A tryptophan, large and flat, lies among the leucines of a mostly helical site on this target, an ArsR family transcriptional regulator from Pseudomonadota. Arginines break up the greasy surface.

The target sequence: MPNADDPLSTIFAALADPTRRAILARLSESDAPVSELARPFDISAPAISRHLRVLADAGLIEREINARWRICHLRPGALRDAHGWLETYRQLWEGNLDRLVAFVEQTESETAVTHRKKGTKS

The starting design, a 68-residue helical minibinder: SPPAEYLGYIIMIMLYMELNNALDNGELTPEFVRKMIRNARRELGPEYAREVISMMRLVLRKLEAEEQ

Here is the predicted structure of the unmutated complex.
């Protein structure tokens, strides 16, 4: 299992943030300059720089140095490692998914009883 | 491409785990799910987004029904 001191823990920590996941999603379509990656997010220049540093340190992106602009590239190795780890433990996380399915498929009469208990607190 | 596929799979799993954790902790509210839907649209390619958001919408409908 990954922990804070290993490469997998670093990868998953980097992926735990929605902004960083959105940056990676954009880069999965095509390489992009830093300025383009920053535009969709209402965050400061230091904040976007920090996100990119975290991604680079995790091995998830590479920043190419160009005389006129800096281009970010998605790096596949870290993603492949994280994917492989999740596949190794497929039964564990599939069990968690089954609980979401069970929740959604709960009958309306059971839902109505549960709702009475939960809904009174609003 | 293989990297995009890996990314989509990883993000899908992480989002399902986040929903499950919220359910387990009693923190799964309609607002929580609506925020996750908005984030999923930005984080996932169209193929994975459709699948994940469909599940999230089922969860949302269930939660809204419970508020009635």
């Amino acid at each position: 299992m990954p922990n804070a001191d290993d490469p997998l823990s670093t990868i998953f920590a980097a992926l735990a943030d929605p902004t960083r996941r959105a940056i990676l999603a954009r880069l999965s379509e095509s390489d992009a300059p830093v300025s383009e990656l920053a535009r969709p997010f209402d965050i400061s220049a230091p904040a976007i720089s920090r996100h990119l540093r975290v991604l680079a340190d995790a091995g998830l992106i590479e920043r190419e140095i160009n005389a006129r602009w800096r281009i970010c590239h998605l790096r596949p190795g870290a993603l492949r490692d994280a994917h492989g780890w999740l596949e190794t433990y497929r039964q564990l996380w599939e069990g968690n998914l089954d609980r979401l399915v069970a929740f959604v498929e709960q009958t309306e009469s059971e839902t109505a009883v549960t709702h009475r208990k939960k809904g009174t607190k609003s | 491409s293989p990297p995009a596929e890996y990314l989509g799979y990883i993000i899908m799993i992480m989002l399902y785990m986040e929903l499950n954790n919220a359910l387990d902790n009693g923190e799964l509210t309609p607002e929580f799910v609506r925020k996750m839907i908005r984030n999923a649209r930005r984080e996932l390619g169209p193929e994975y987004a459709r699948e994940v958001i469909s599940m999230m919408r089922l969860v949302l409908r269930k939660l809204e029904a419970e508020e009635q």

Every structure and binding verdict here was computed, and none was measured. Each candidate was made by swapping binder residues in the best design so far, then compared with it.

The first candidate put arginine in place of Tyr6 and glutamine in place of Leu58, and binding was predicted to improve. In the first helix, Arg6 kept the target's Arg80 and His83 but lost Leu79 and brought like charges together. In the third, Gln58 still touched target Val104. New contacts elsewhere, including binder Met55 against target Leu100, may have helped. Both swaps were kept.

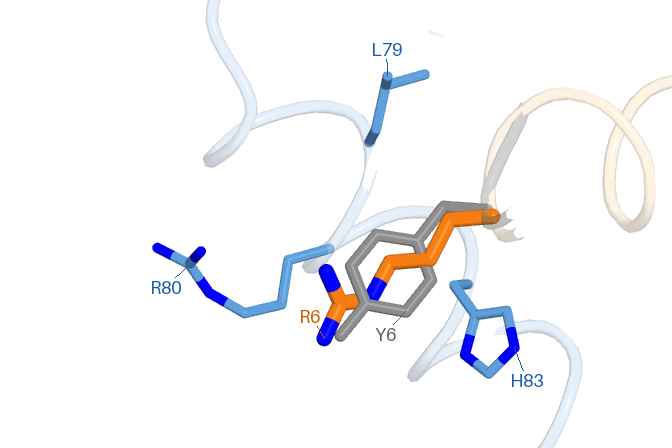
Arginine in place of Tyr6 by target Leu79, Arg80 and His83, with the old side chain gray, the new one orange and the target blue. In every panel, a dashed line is a polar contact in that particular model; the text goes by what most predictions agree on, which may be fewer bonds.

With glutamine in place of Arg42, predicted affinity fell. This second-helix arginine had rested on the target's Phe41 and hydrogen-bonded to the backbone of Pro40. Glutamine made no lasting contact, perhaps for lack of reach.

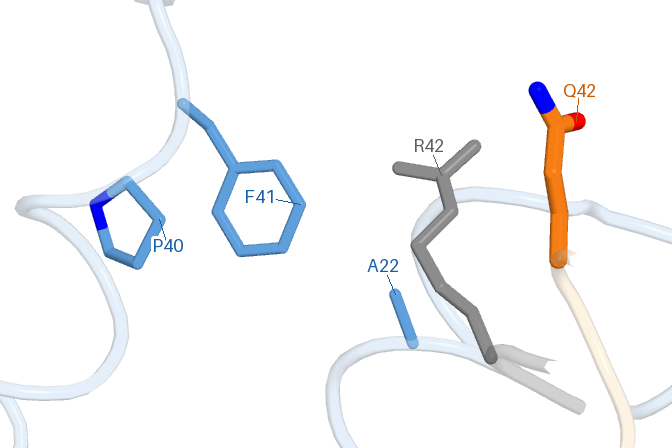
Glutamine in place of Arg42, near target Pro40 and Phe41.

Methionine in place of Pro3, glutamate in place of Arg6, lysine in place of Leu19 and phenylalanine in place of Arg42 added up to a large predicted loss. The complex could not be modelled reliably. Leu19 had sat against target Leu100, an awkward home for a charge, but no single swap could be blamed.

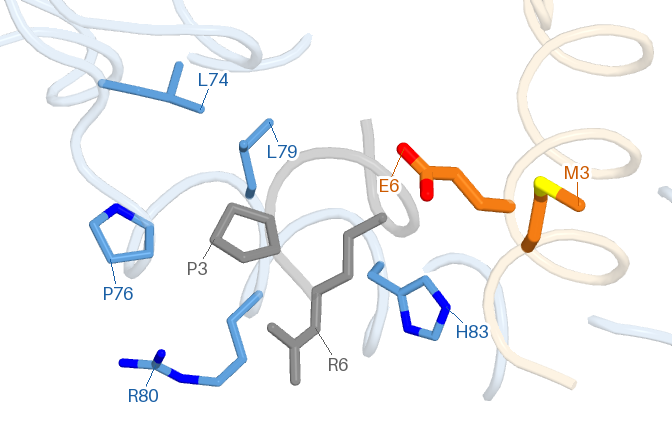
Glutamate in place of Arg6 and methionine in place of Pro3, laid onto the earlier pose by target Pro76, Arg80 and His83.

A candidate carrying tryptophan in place of Arg42 and tyrosine in place of Glu66 underperformed the best design so far in predicted binding. Tyr66, in the third helix, leaned on target Thr111. Trp42 touched target Pro40, but without arginine's hydrogen bond or its contact with Phe41.

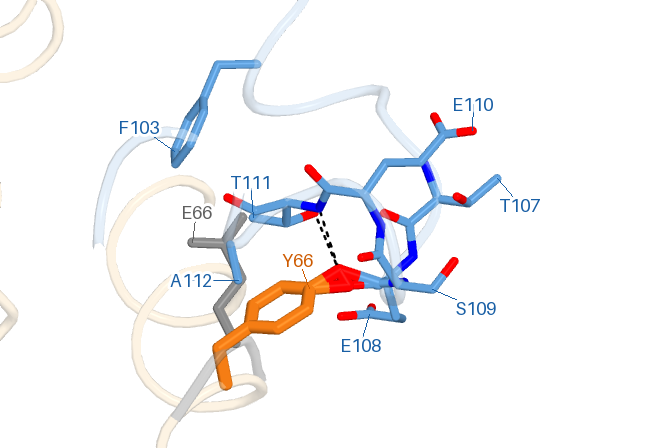
Tyrosine in place of Glu66, near target Phe103 and Thr111.

Given asparagine in place of Arg6 and tryptophan in place of Leu7, recognition of the target was expected to deteriorate sharply. Asn6 removed the like-charge pairing, and Trp7 added the target's Leu15 and Arg21 to leucine's partners, Leu24, Ala25 and Leu79. Those contacts hardly explained the loss, though far away binder Lys62 lost its hydrogen bond to the backbone of target Gln106.

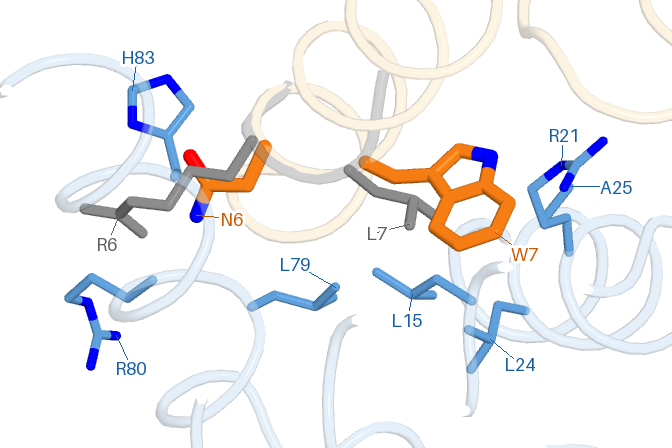
Tryptophan in place of Leu7 and asparagine in place of Arg6, among target Arg21, Leu24, Leu79 and His83.

With isoleucine in place of Met14, predicted affinity rose. Methionine had touched the target's Phe12 and Leu15, while isoleucine kept only Leu15, and binder Tyr9 gained a hydrogen bond to target Trp93. The stiffer, branched side chain may have seated the first helix better. The swap was carried forward.

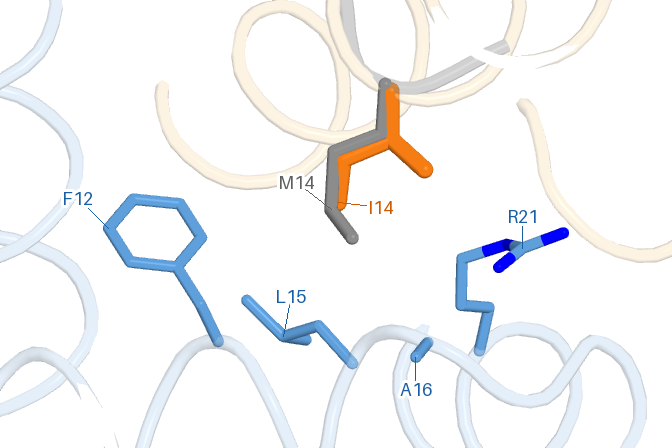
Isoleucine in place of Met14, beside target Phe12 and Leu15.

I read alanine in place of Pro3, with glutamate in place of Ala65, as a non-event for predicted binding. Either residue at position 3 only grazed the target's Leu74, Pro76 and Leu79, and position 65 stayed out of steady contact. Neither swap was kept.

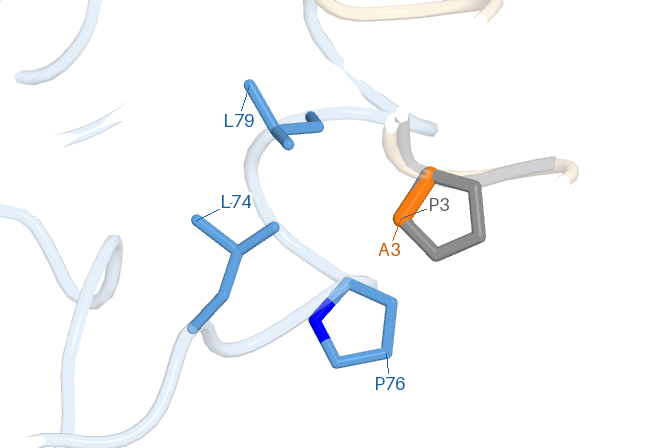
Alanine in place of Pro3, near target Leu74, Pro76 and Leu79.

Carrying alanine in place of both Met17 and Asn20, the next candidate outperformed the best design so far in predicted binding. Position 17 still only brushed target Asn96. Ala20 kept the target's Asn96 and Leu100 but gave up Arg99 and a hydrogen bond to the Asn96 backbone. The contacts showed no obvious gain, so alanine's liking for helices may have mattered. Both swaps stayed.

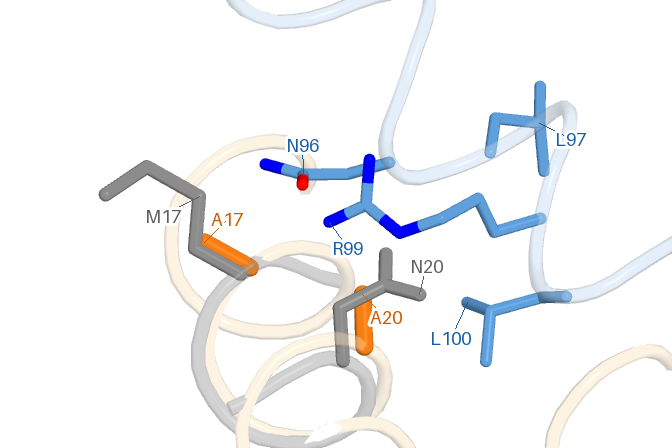
Alanine in place of Met17 and Asn20, facing target Asn96, Arg99 and Leu100.

Given methionine in place of Ile14 and aspartate in place of Asn39, recognition was expected to continue essentially unaltered. Met14 held target Leu15 but lost Arg21, and Asp39 met target Pro18 as asparagine had. Isoleucine's earlier advantage may have depended on context, or aspartate may have compensated. The pair was set aside.

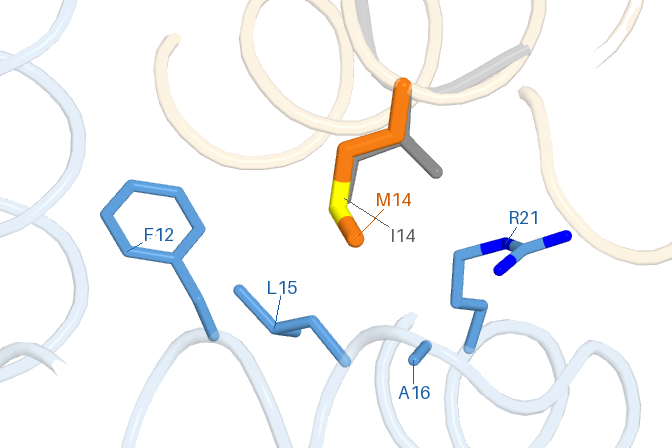
Methionine in place of Ile14, by target Leu15 and Arg21.

With tryptophan in place of Pro3 and threonine in place of Ala17, modelled affinity dropped. Trp3 reached target Leu79 as well as Pro76, and Thr17 hydrogen-bonded to target Asn96. But binder Leu7 lost Leu79 and binder Arg6 lost target Arg80, suggesting that the bulky ring displaced its neighbours.

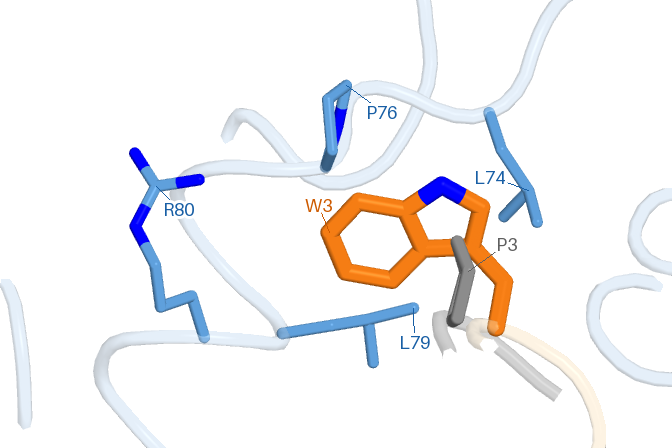
Tryptophan in place of Pro3, by target Pro76 and Leu79.

Phenylalanine in place of Arg42, with tyrosine in place of Leu63, amounted to a predicted loss. Phe42 left the target's Phe41 and merely skimmed Ala22 and Ala25, while Tyr63 lost leucine's hold on target Phe103. Neither new ring found its aromatic neighbour.

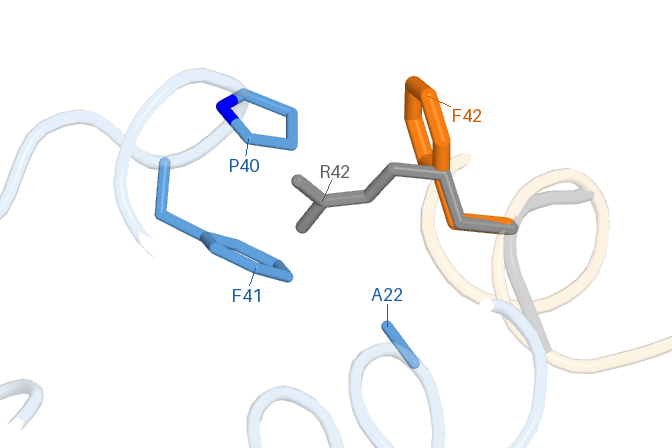
Phenylalanine in place of Arg42, near target Ala22 and Phe41.

A candidate with alanine in place of Pro3, valine in place of Ile13, leucine in place of Val59 and alanine in place of Leu63 was predicted to outperform the best design so far. Ala3 scarcely met the target, and Val13 kept the target's Leu86 and Trp93. Ala63 let go of target Phe103, but the longer Leu59 settled against Leu100, Phe103 and Val104, which valine had only grazed. That packing was a plausible, unisolated cause of the gain. All four were kept.

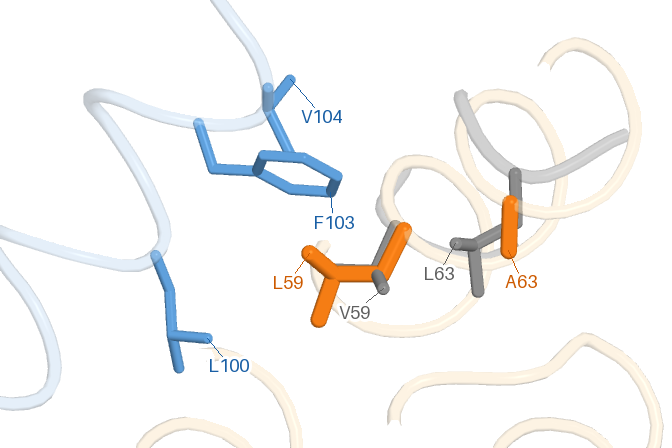
Leucine in place of Val59 and alanine in place of Leu63, by target Leu100, Phe103 and Val104.

Given glutamine in place of Glu43, recognition was predicted to stay about the same. This second-helix position traded a salt bridge with target Arg21 for a hydrogen bond, suggesting that a polar partner was enough. Glutamate stayed.

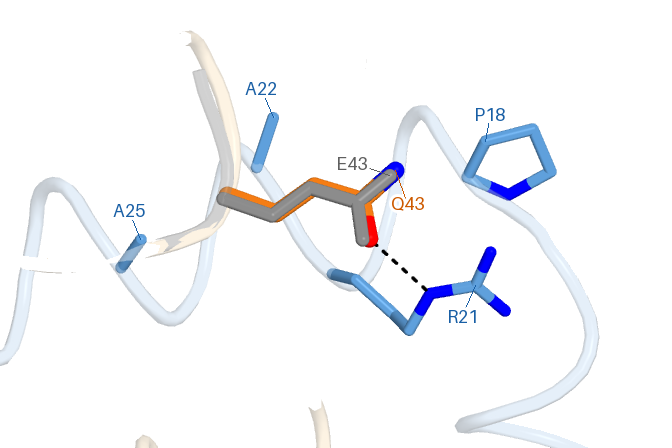
Glutamine in place of Glu43, near target Pro18, Arg21 and Ala22.

With arginine in place of Leu7 and serine in place of Tyr16, predicted affinity fell steeply, and no trustworthy arrangement of the complex emerged. Leu7 had nestled against the target's Leu24, Ala25 and Leu79, and Tyr16 had covered Leu97 and Leu100. A charge and a small polar group probably suited those oily patches poorly.

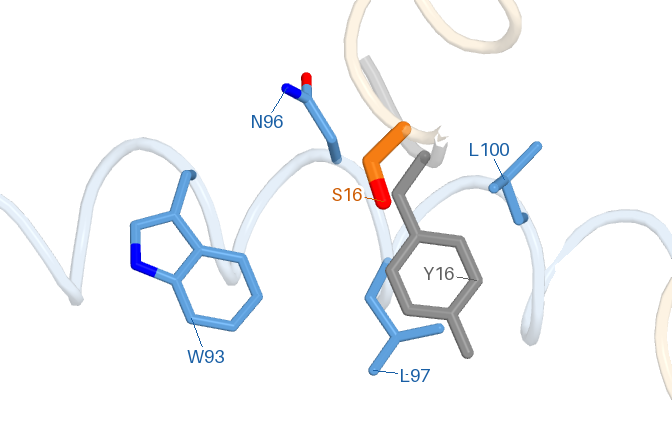
Serine in place of Tyr16, laid onto the earlier pose by target Leu97 and Leu100.

I counted phenylalanine in place of Leu7, with serine in place of Leu23, as a large predicted loss. Phe7 kept leucine's partners and added target Arg21, but Ser23 abandoned target Phe103, and binder Tyr9 lost packing against the target's Leu86 and Glu87. The ring may have crowded the first helix while serine loosened its far end.

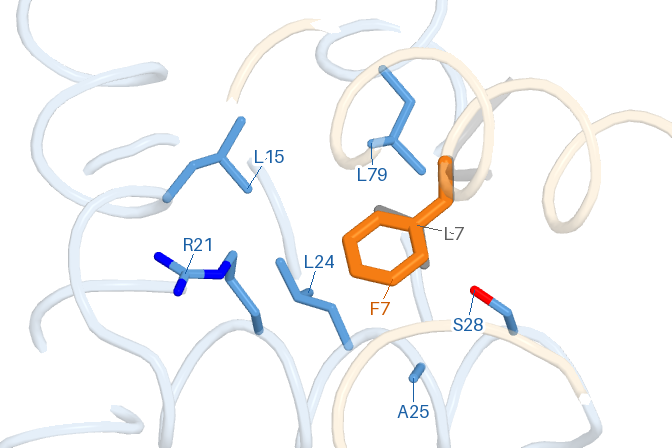
Phenylalanine in place of Leu7, among target Arg21, Leu24, Ala25 and Leu79.

The candidate carrying methionine in place of Ile10 and leucine in place of Asp24 fell short of the best design so far in predicted binding. Met10 kept the target's Leu79, Ala82, His83 and Leu86 and added Phe12. Leucine at 24 could not replace aspartate's salt bridge to target Arg99, perhaps the costlier change.

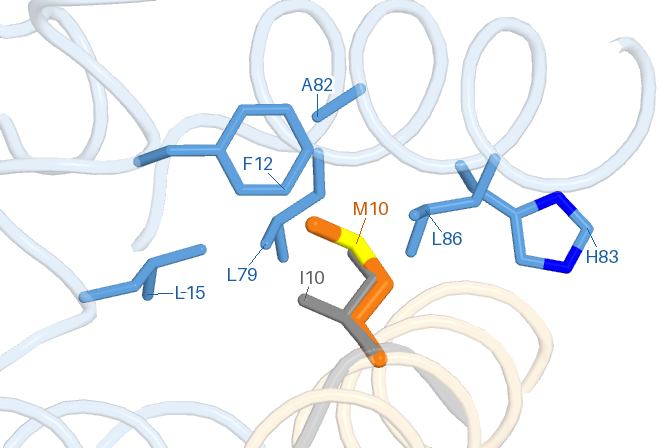
Methionine in place of Ile10, among target Phe12, Leu79, His83 and Leu86.

Given serine in place of Asn39 and isoleucine in place of Glu43, recognition was expected to deteriorate. Both positions lost target Pro18, and binder Arg42 slipped off target Phe41. Ile43 still touched target Arg21 but, unlike glutamate or glutamine, offered its charge no polar partner.

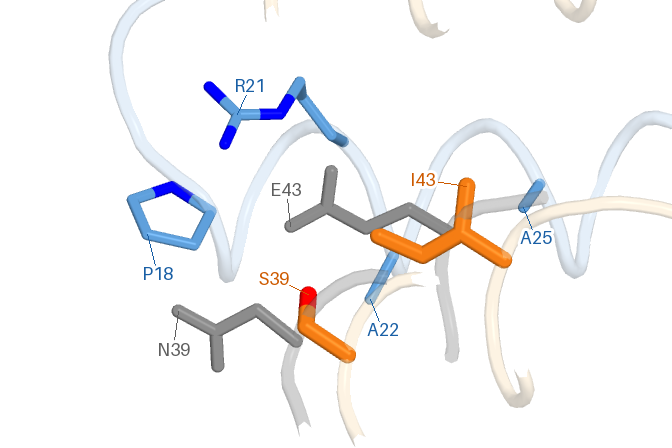
Isoleucine in place of Glu43 and serine in place of Asn39, near target Pro18 and Arg21.

The best design overall came from the twelfth candidate. It had a confidently modelled interface and was predicted to bind far better than the start.

Its sequence: SPAAERLGYIIMVILYAELANALDNGELTPEFVRKMIRNARRELGPEYAREVISMMRQLLRKAEAEEQ

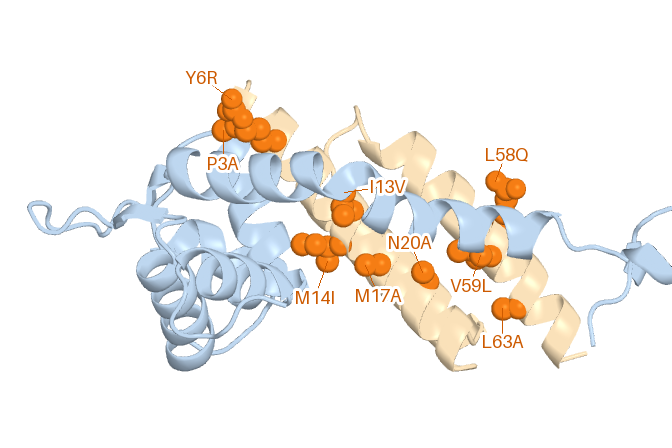
The final complex, target pale blue and binder pale orange, with side chains that differ from the start as orange spheres.

The predictions favored a largely hydrophobic first helix. Binder Leu7, Ile10, Val13 and Ile14 covered the target's Leu15, Leu24, Leu79, Leu86 and Trp93, while binder Tyr9 hydrogen-bonded to target Glu87 and Trp93. Farther along, binder Tyr16, Leu19, Leu23 and Leu59 covered the stretch from target Leu97 to Val104, with alanine sufficient at 17 and 20.

At the polar edges, they favored arginine at binder position 42 beside target Phe41, glutamate or glutamine at 43 for target Arg21, and aspartate at 24 for target Arg99. They counselled against rings at 7 and 42, and against charged or small polar residues at 7, 16, 19 and 23, although those warnings all came from combined swaps.